The binder covers a helical surface on an RNA polymerase sigma-70 region 2 domain-containing protein from Phocaeicola, where aromatic and aliphatic side chains lie among polar and charged ones. Every structure and binding outcome described here is computed, not measured.

Target sequence: MDTTDDFDIKDLISELQANSKKAYTQLYNKYSALLYSFVFKLTKSDTLSQDIVQEAFIKIWINRKELSIDISIKSYLFHLVPNLQ

Starting antibody Fv: VH: DVQLQESGPSLVKPSQTLSLTCSVTGDSITYGDWSWIRKFPGNRLEYMGYVGYRGRTYYNPSLKSRISITRDTSKNQYYLDLNSVTTEDTATYYCANLDDDYWGQGTLVTVSA VL: DIVLTQSPATLSVTPGNSVSLSCRASQSVLFFLHWYQQKSHESPRLLIKFALLRDSGIPSRFSGSGSGTDFTLSINSVETEDFGMYFCQQDLSHPYTFGGGTKLEIK

Folding the sequences together gives this model.
């Protein structure tokens, strides 16, 4: 996955803004487990952590047109976590 | 404020082409994906396809080469043509834009000899 | 094609009671799962988008949960205007598909 980066992060953001659900699925597959692990360290709750991860990814899709092409998707997702609590 | 209205025949004979028009007011069809969806007797819904920006189309493989969806942005209308219909094509046909949650009222088309 | 299986096919309820409707996908749709209500001779009406989010103007007694393959629409304290058909719909991948529906009827 990582060495076959068909989607550079800037390309990924651009494709998300063009409503690509394939690009969205690649984002989800790449970061969902990492974000879950981070959130679980904060919440100590499987159920709450799954909900927070889900809400973060829904927000990325809904707000995809407003993302900066220069932003790190990883940083954006991890930044959302404190605001979702 | 936005309205979609289906128009066309309510009765079509087998082997003919079913042709419907969706007239859109309150928003432009230039952008977005403008769909046709049908509901069979027994409440089964089928997504048929769309026409979008620059006339791009998607068609459900279940309809194969029988379906054509086109548009005329100057009239703010888009169209369904379904060829070689059979009685199994009897359904209520809706025009819709799922992303913005616009639906027409639906029109029943009966395919009968 | 992603198959959406709704259960039960019919749900009889006395107004005031709460109900849950199930939608199961044959493969993950993430949260690209939406719930519609359709009353007789009307167009579908969007209730819940992205599994969780009530559409504008939808009463708070409607709520959605789930992700991936298993989804639930909950109606707390069913009102007489809630009777009709309920469909789930996925738009993660083409062809977009609908569930077979659950008919909510008065007991």

Numbering is sequential along each chain. Binder residues are marked HC (heavy chain) or LC (light chain), and unmarked residues belong to the target. Each step modifies the running best, initially the starting design.

Step 1 is LC Phe31Asp + Asp91Lys. LC Phe31, in CDR-L1, lies against Gln54, Phe57 and Ile58, while LC Asp91, in CDR-L3, makes a salt bridge and backbone hydrogen bond with Lys21. Computed against the running best, the pair is strongly negative for binding. No reliable complex emerges, plausibly because one charge enters a nonpolar patch and the other repels Lys21.

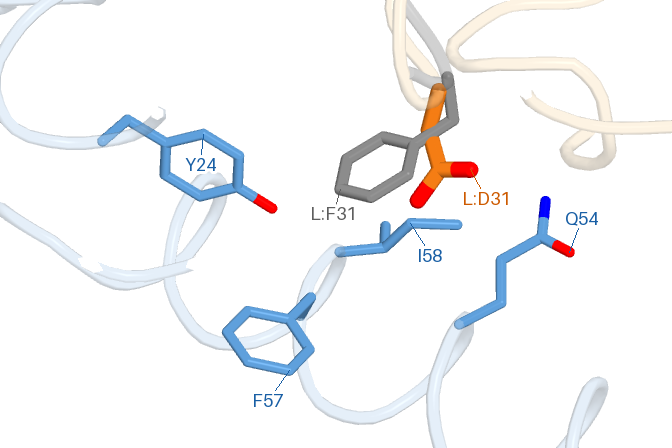
LC Phe31Asp overlaid on the earlier pose near Gln54, Phe57 and Ile58, with the old side chain gray, the new orange and the target blue. Throughout, dashed lines are the polar contacts of just the one model drawn; the description keeps to bonds found in a majority of the models.

Step 2 is HC Tyr53Glu + Arg56Lys, at CDR-H2 positions without persistent target contact. If these substitutions are made, the binder is predicted to bind better, so both are carried forward. Neither new residue engages the target, and the contacts leave the gain unexplained.

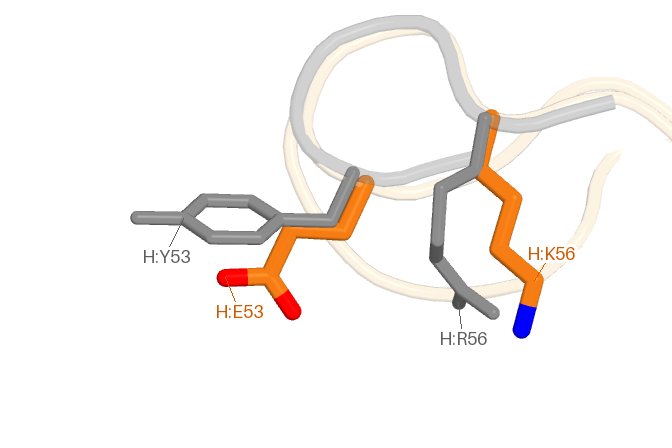
HC Tyr53Glu + Arg56Lys, with no target residue near enough to draw.

Step 3 is LC Leu30His + Phe32Asp + Leu53Val. In CDR-L1, LC Leu30 meets Tyr24, Thr25 and Tyr28, and LC Phe32 meets Lys21, Tyr24 and Trp61; LC Leu53, in CDR-L2, grazes Ile58 and Ile62. Following these changes, the complex shows severely impaired predicted binding. Its geometry becomes uncertain, probably because polar groups replace hydrophobic ones against the target's rings.

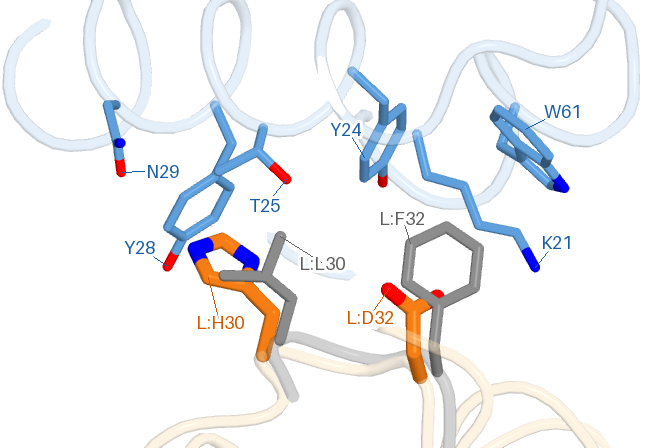
LC Leu30His + Phe32Asp overlaid on the earlier pose near Tyr24, Tyr28 and Trp61.

Step 4, LC Leu30Met + Phe32Trp + Tyr96Glu, changes the same neighbors of Tyr24 and a CDR-L3 residue that brushes Lys21. The predicted call: much worse. The binder cannot be placed reliably. Both CDR-L1 replacements are hydrophobic, so shape may matter, although the new glutamate could also be responsible.

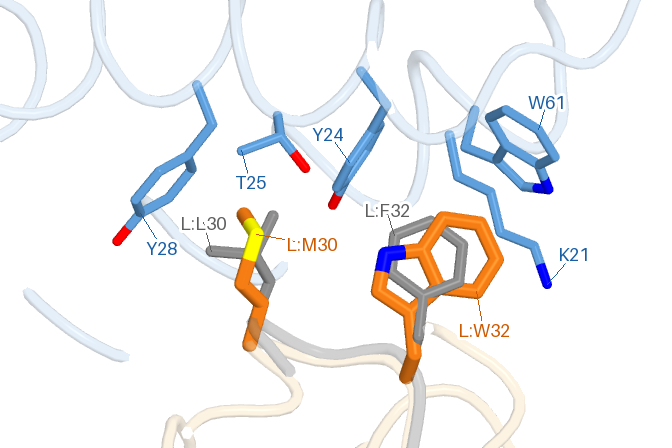
LC Leu30Met + Phe32Trp near Lys21, Tyr24, Tyr28 and Trp61.

Step 5 is LC Leu30His + Leu52Asp + Asp91Asn. LC Leu52, in CDR-L2, rests against Gln54 and Ile58; the other two residues contact the Tyr24 patch and Lys21. The computed outcome is strongly negative for binding. No dependable pose remains, perhaps because two leucine contacts turn polar at once.

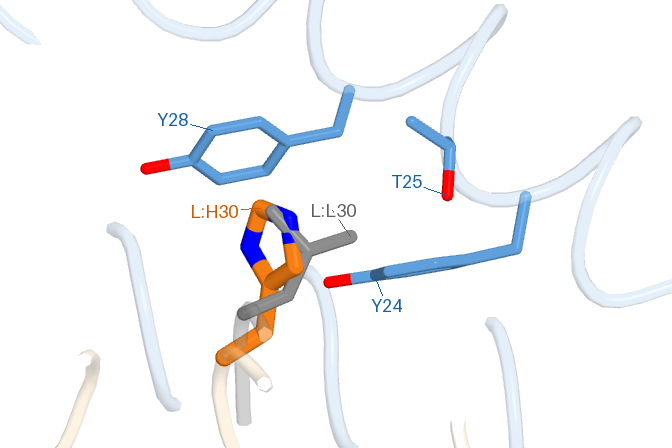
LC Leu30His near Tyr24, Thr25 and Tyr28.

Step 6 is LC Phe31His + Asp91Asn. In the running best, LC Phe31 touches Tyr28, Gln54, Phe57 and Ile58, and LC Asp91 pairs with Lys21. With these substitutions, the binder is expected to bind about equally well, and they are not adopted. The histidine exchanges Phe57 for Tyr24, while the asparagine keeps the backbone hydrogen bond without the salt bridge. That charge pair therefore seems dispensable, which points to the leucine substitutions in step 5.

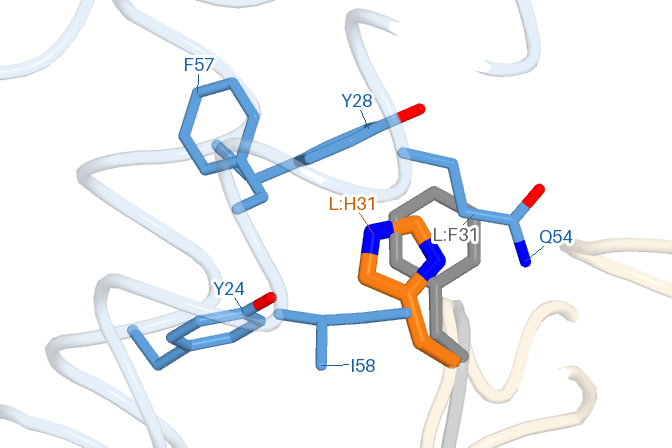
LC Phe31His near Tyr24, Tyr28, Gln54, Phe57 and Ile58.

Step 7 is LC Phe31Tyr + Leu53Pro + Leu92Ile. Besides the ring against Phe57, it changes light contacts from LC Leu53 to Ile58 and Ile62, and from LC Leu92, in CDR-L3, to Lys21 and Thr25. Afterward, the complex shows impaired predicted binding. The tyrosine and isoleucine keep their predecessors' partners, but the proline loses touch, and the backbone hydrogen bond from framework LC Gly66 to Gln54 disappears. The added hydroxyl or the rigid proline may shift the fit.

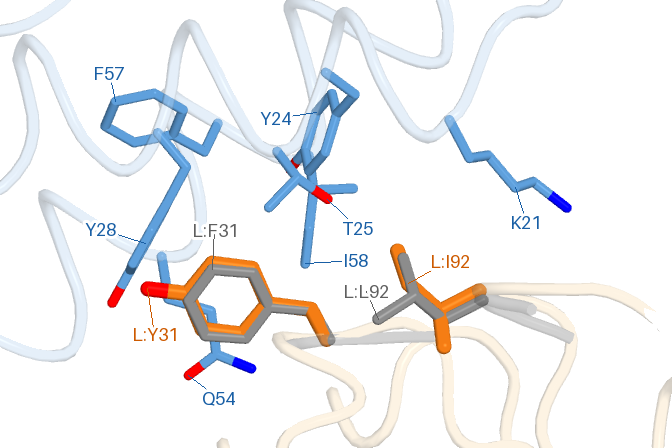
LC Phe31Tyr + Leu92Ile near Lys21, Thr25, Tyr28, Phe57 and Ile58.

Step 8 is HC Lys56Arg + Asp99Ser with LC Leu30Arg. Only the leucine, against Tyr24, Thr25 and Tyr28, has lasting target contact. The computed call: much worse. The pose is unresolved, and a long, charged arginine in the leucine's place is the likeliest cause, though it is not isolated.

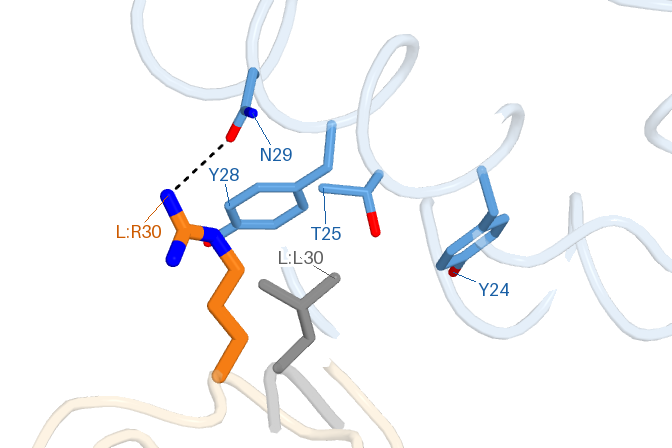
LC Leu30Arg near Tyr24, Thr25, Tyr28 and Asn29.

Step 9, LC Leu30Ile + Leu52Ile + Leu92Gln, replaces the leucines facing Tyr28, Ile58 and Lys21, respectively. Computed against the running best, it is essentially flat for binding and is set aside. Both isoleucines preserve the contacts, as suits their similar size and hydrophobicity. The glutamine hydrogen-bonds to Thr25 without a net gain.

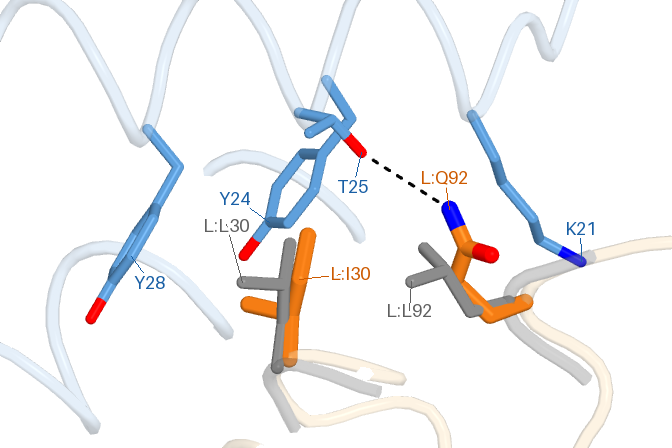
LC Leu30Ile + Leu92Gln near Lys21, Tyr24, Thr25 and Tyr28.

Step 10 is LC Phe32Tyr + Phe50Gly + Leu53His. LC Phe50, in CDR-L2, covers Ile58, Trp61 and Ile62, with LC Phe32 also against Trp61 and LC Leu53 at the edge. If these changes are made, the binder is predicted to bind far worse. No trustworthy arrangement is found. Glycine removes a whole ring, probably leaving a hydrophobic patch uncovered.

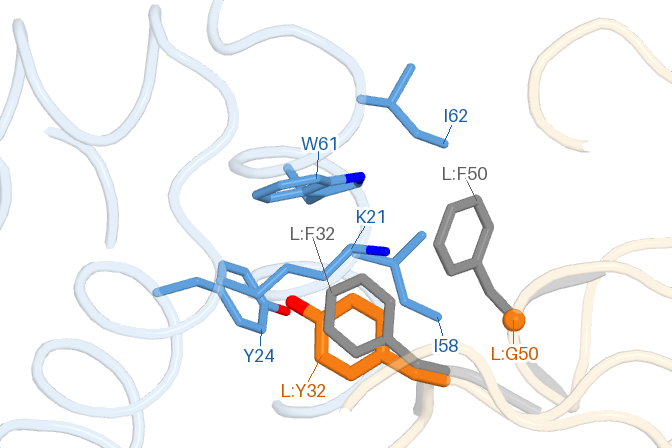
LC Phe32Tyr + Phe50Gly overlaid on the earlier pose near Tyr24, Ile58, Trp61 and Ile62.

Step 11, LC Leu30Thr + Leu53Asp + Tyr96Gly, alters the contact with Tyr24, Thr25 and Tyr28, plus glancing contacts with the target's isoleucines and Lys21. Following it, the modelled complex shows greatly impaired binding. Docking is again uncertain. Threonine may be too small and polar to replace leucine, though either accompanying change could contribute.

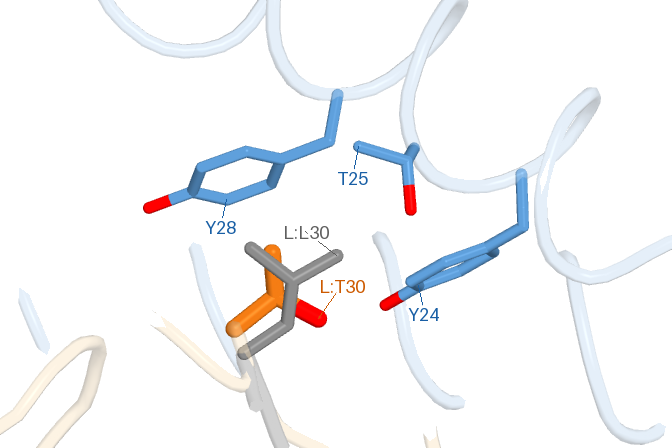
LC Leu30Thr near Tyr24, Thr25 and Tyr28.

Step 12 is HC Asp99Glu with LC Leu92Tyr + His94Gln, all in the CDR3 loops. LC Leu92 skims Lys21 and Thr25; the others have no consistent contact. The predicted call: better, and all three are carried forward. The tyrosine lies against Lys21 and hydrogen-bonds to Thr25, LC Phe31 gains Tyr24, and LC Asp91 loses its salt bridge. A ring along the lysine's aliphatic stem, anchored by its hydroxyl, plausibly helps, but the other two substitutions, still out of contact, may share the credit.

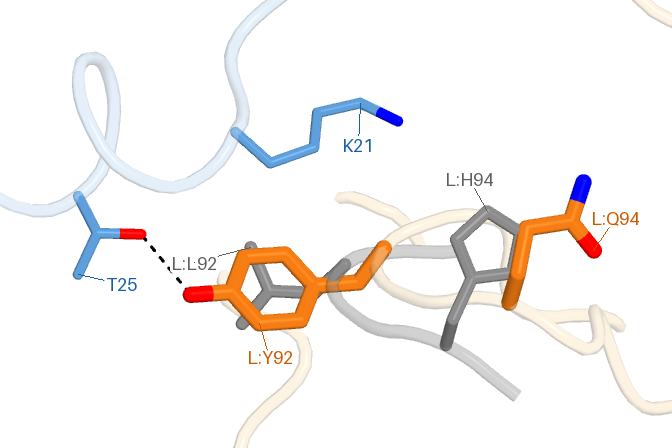
LC Leu92Tyr + His94Gln near Lys21 and Thr25.

Step 13, LC Phe31Tyr + Phe50Trp + Leu53Trp, enlarges three residues that all reach Ile58. Against the new running best, the computed outcome is strongly negative for binding. LC Tyr31 loses Tyr24, LC Trp50 keeps the same partners, and LC Trp53 settles against Ile58, Lys59 and Ile62. Crowding may outweigh the added contact.

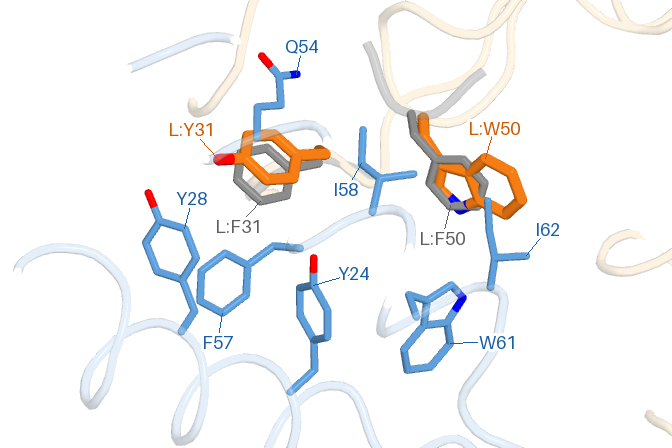
LC Phe31Tyr + Phe50Trp near Tyr24, Phe57, Ile58, Trp61 and Ile62.

Step 14, LC Phe50Ile + Leu52Tyr + Leu53Val, changes the CDR-L2 residues spanning Gln54, Ile58, Trp61 and Ile62. So modified, the binder is expected to bind much worse. The isoleucine retains only Ile58, the tyrosine trades Gln54 for Glu55, and the valine remains marginal. The LC Asp91 salt bridge returns, but apparently cannot offset the lost coverage of Trp61 and Ile62.

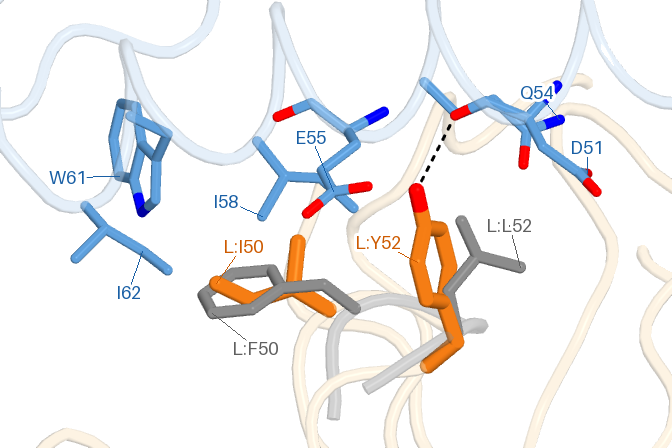
LC Phe50Ile + Leu52Tyr near Gln54, Glu55, Ile58, Trp61 and Ile62.

Step 15 is LC Phe50Trp + Leu52Tyr, whose original residues flank Ile58. Following this pair, the complex shows impaired predicted binding. The tryptophan retains Ile58, Trp61 and Ile62, the tyrosine again shifts to Glu55, and LC Phe31 loses Phe57. The extra bulk may disturb neighboring packing.

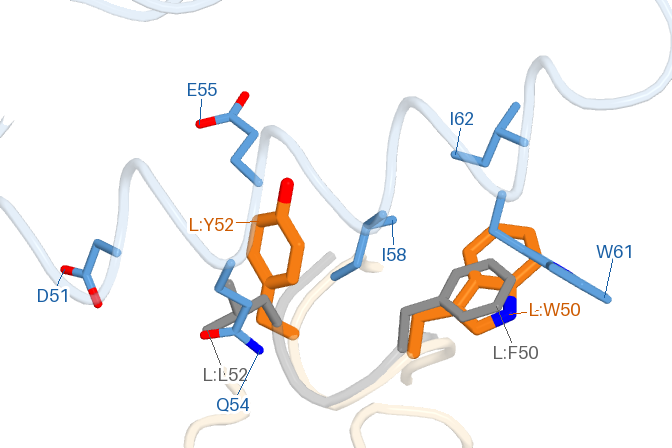
LC Phe50Trp + Leu52Tyr near Gln54, Glu55, Ile58, Trp61 and Ile62.

Step 16 is HC Asp33Tyr + Lys56Arg with LC Tyr92Leu. The HC residues stand clear of the target, while LC Tyr92 engages Lys21 and Thr25. The computed call: much worse. HC Tyr33, in CDR-H1, just reaches Asn19, the leucine only grazes its partners, and LC Phe31 loses Tyr24, although the salt bridge reappears. This supports a role for LC Tyr92 without isolating it.

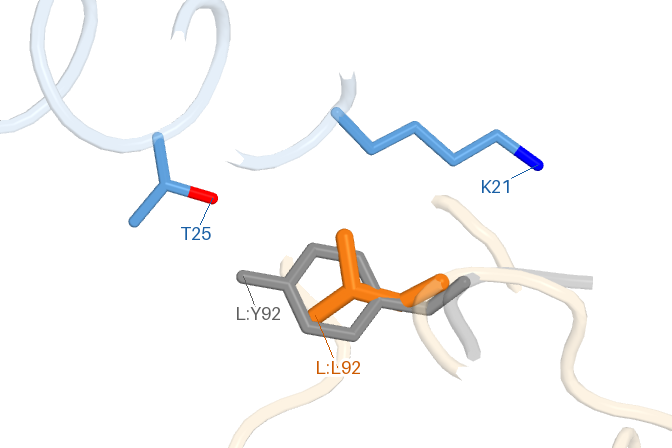
LC Tyr92Leu near Lys21 and Thr25.

Step 17, LC Phe50Leu + Leu53Asn + Asp91Tyr, replaces the ring over Trp61, a fringe contact with Ile58 and Ile62, and the hydrogen-bond partner of Lys21. The computed outcome is strongly negative for binding. No credible pose survives. Leucine may cover too little surface, and tyrosine may crowd Lys21.

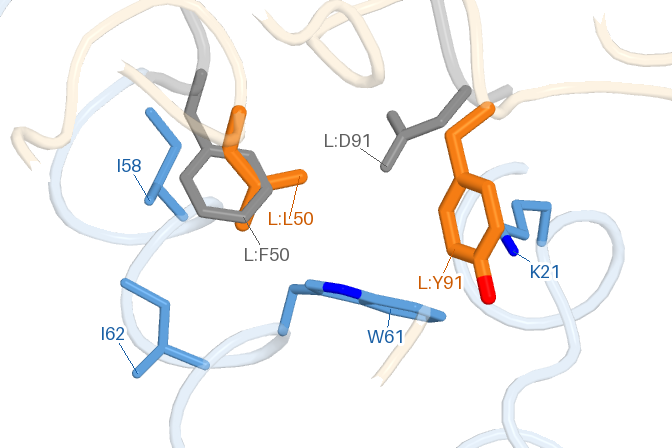
LC Phe50Leu + Asp91Tyr near Lys21, Ile58, Trp61 and Ile62.

Step 18, LC Leu30Thr + Phe32Trp, changes two residues that share Tyr24. If it is made, the binder is predicted to bind far worse. The complex is poorly defined, as in earlier steps containing either substitution, suggesting a need for closely matched shapes here.

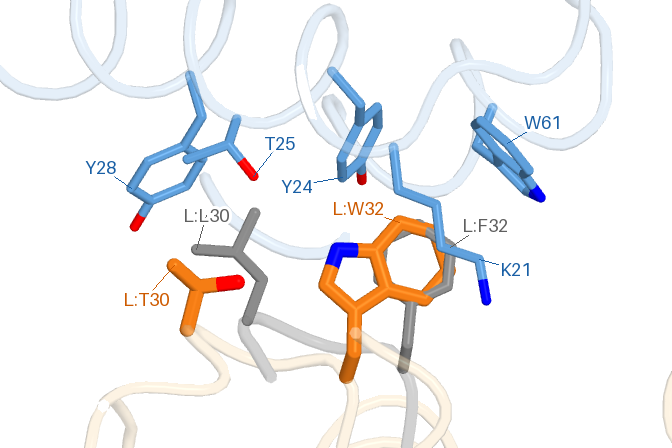
LC Leu30Thr + Phe32Trp near Lys21, Tyr24, Tyr28 and Trp61.

The best design overall comes from step 12 and carries HC Tyr53Glu + Arg56Lys + Asp99Glu with LC Leu92Tyr + His94Gln. It is predicted to bind far better than the start, through a confidently modelled interface.

Final design: VH: DVQLQESGPSLVKPSQTLSLTCSVTGDSITYGDWSWIRKFPGNRLEYMGYVGERGKTYYNPSLKSRISITRDTSKNQYYLDLNSVTTEDTATYYCANLEDDYWGQGTLVTVSA VL: DIVLTQSPATLSVTPGNSVSLSCRASQSVLFFLHWYQQKSHESPRLLIKFALLRDSGIPSRFSGSGSGTDFTLSINSVETEDFGMYFCQQDYSQPYTFGGGTKLEIK

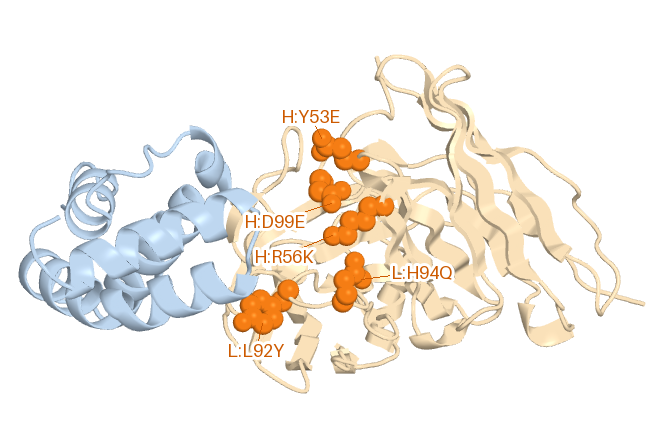
The final complex, with the target pale blue, the binder pale orange and side chains differing from the start as orange spheres.

The predictions favor a closely fitted, largely hydrophobic LC surface, although grouped substitutions make each individual preference an inference. LC position 30 suits leucine or isoleucine against Tyr24 and Tyr28, as does LC position 52 against Gln54 and Ile58. Phenylalanine is favored at LC positions 32 and 50, around Trp61, and at LC position 31, against Phe57 and Ile58, where histidine also seems tolerated.

At the polar edge, the models favor LC Tyr92 against Lys21 and Thr25, and aspartate or asparagine at LC position 91. The best design keeps backbone hydrogen bonds from LC Asp91 to Lys21 and from LC Gly66 to Gln54, but the salt bridge appears optional. The predictions argue against putting charges into the hydrophobic patches, shrinking the rings that cover them, or enlarging those rings to tyrosine or tryptophan.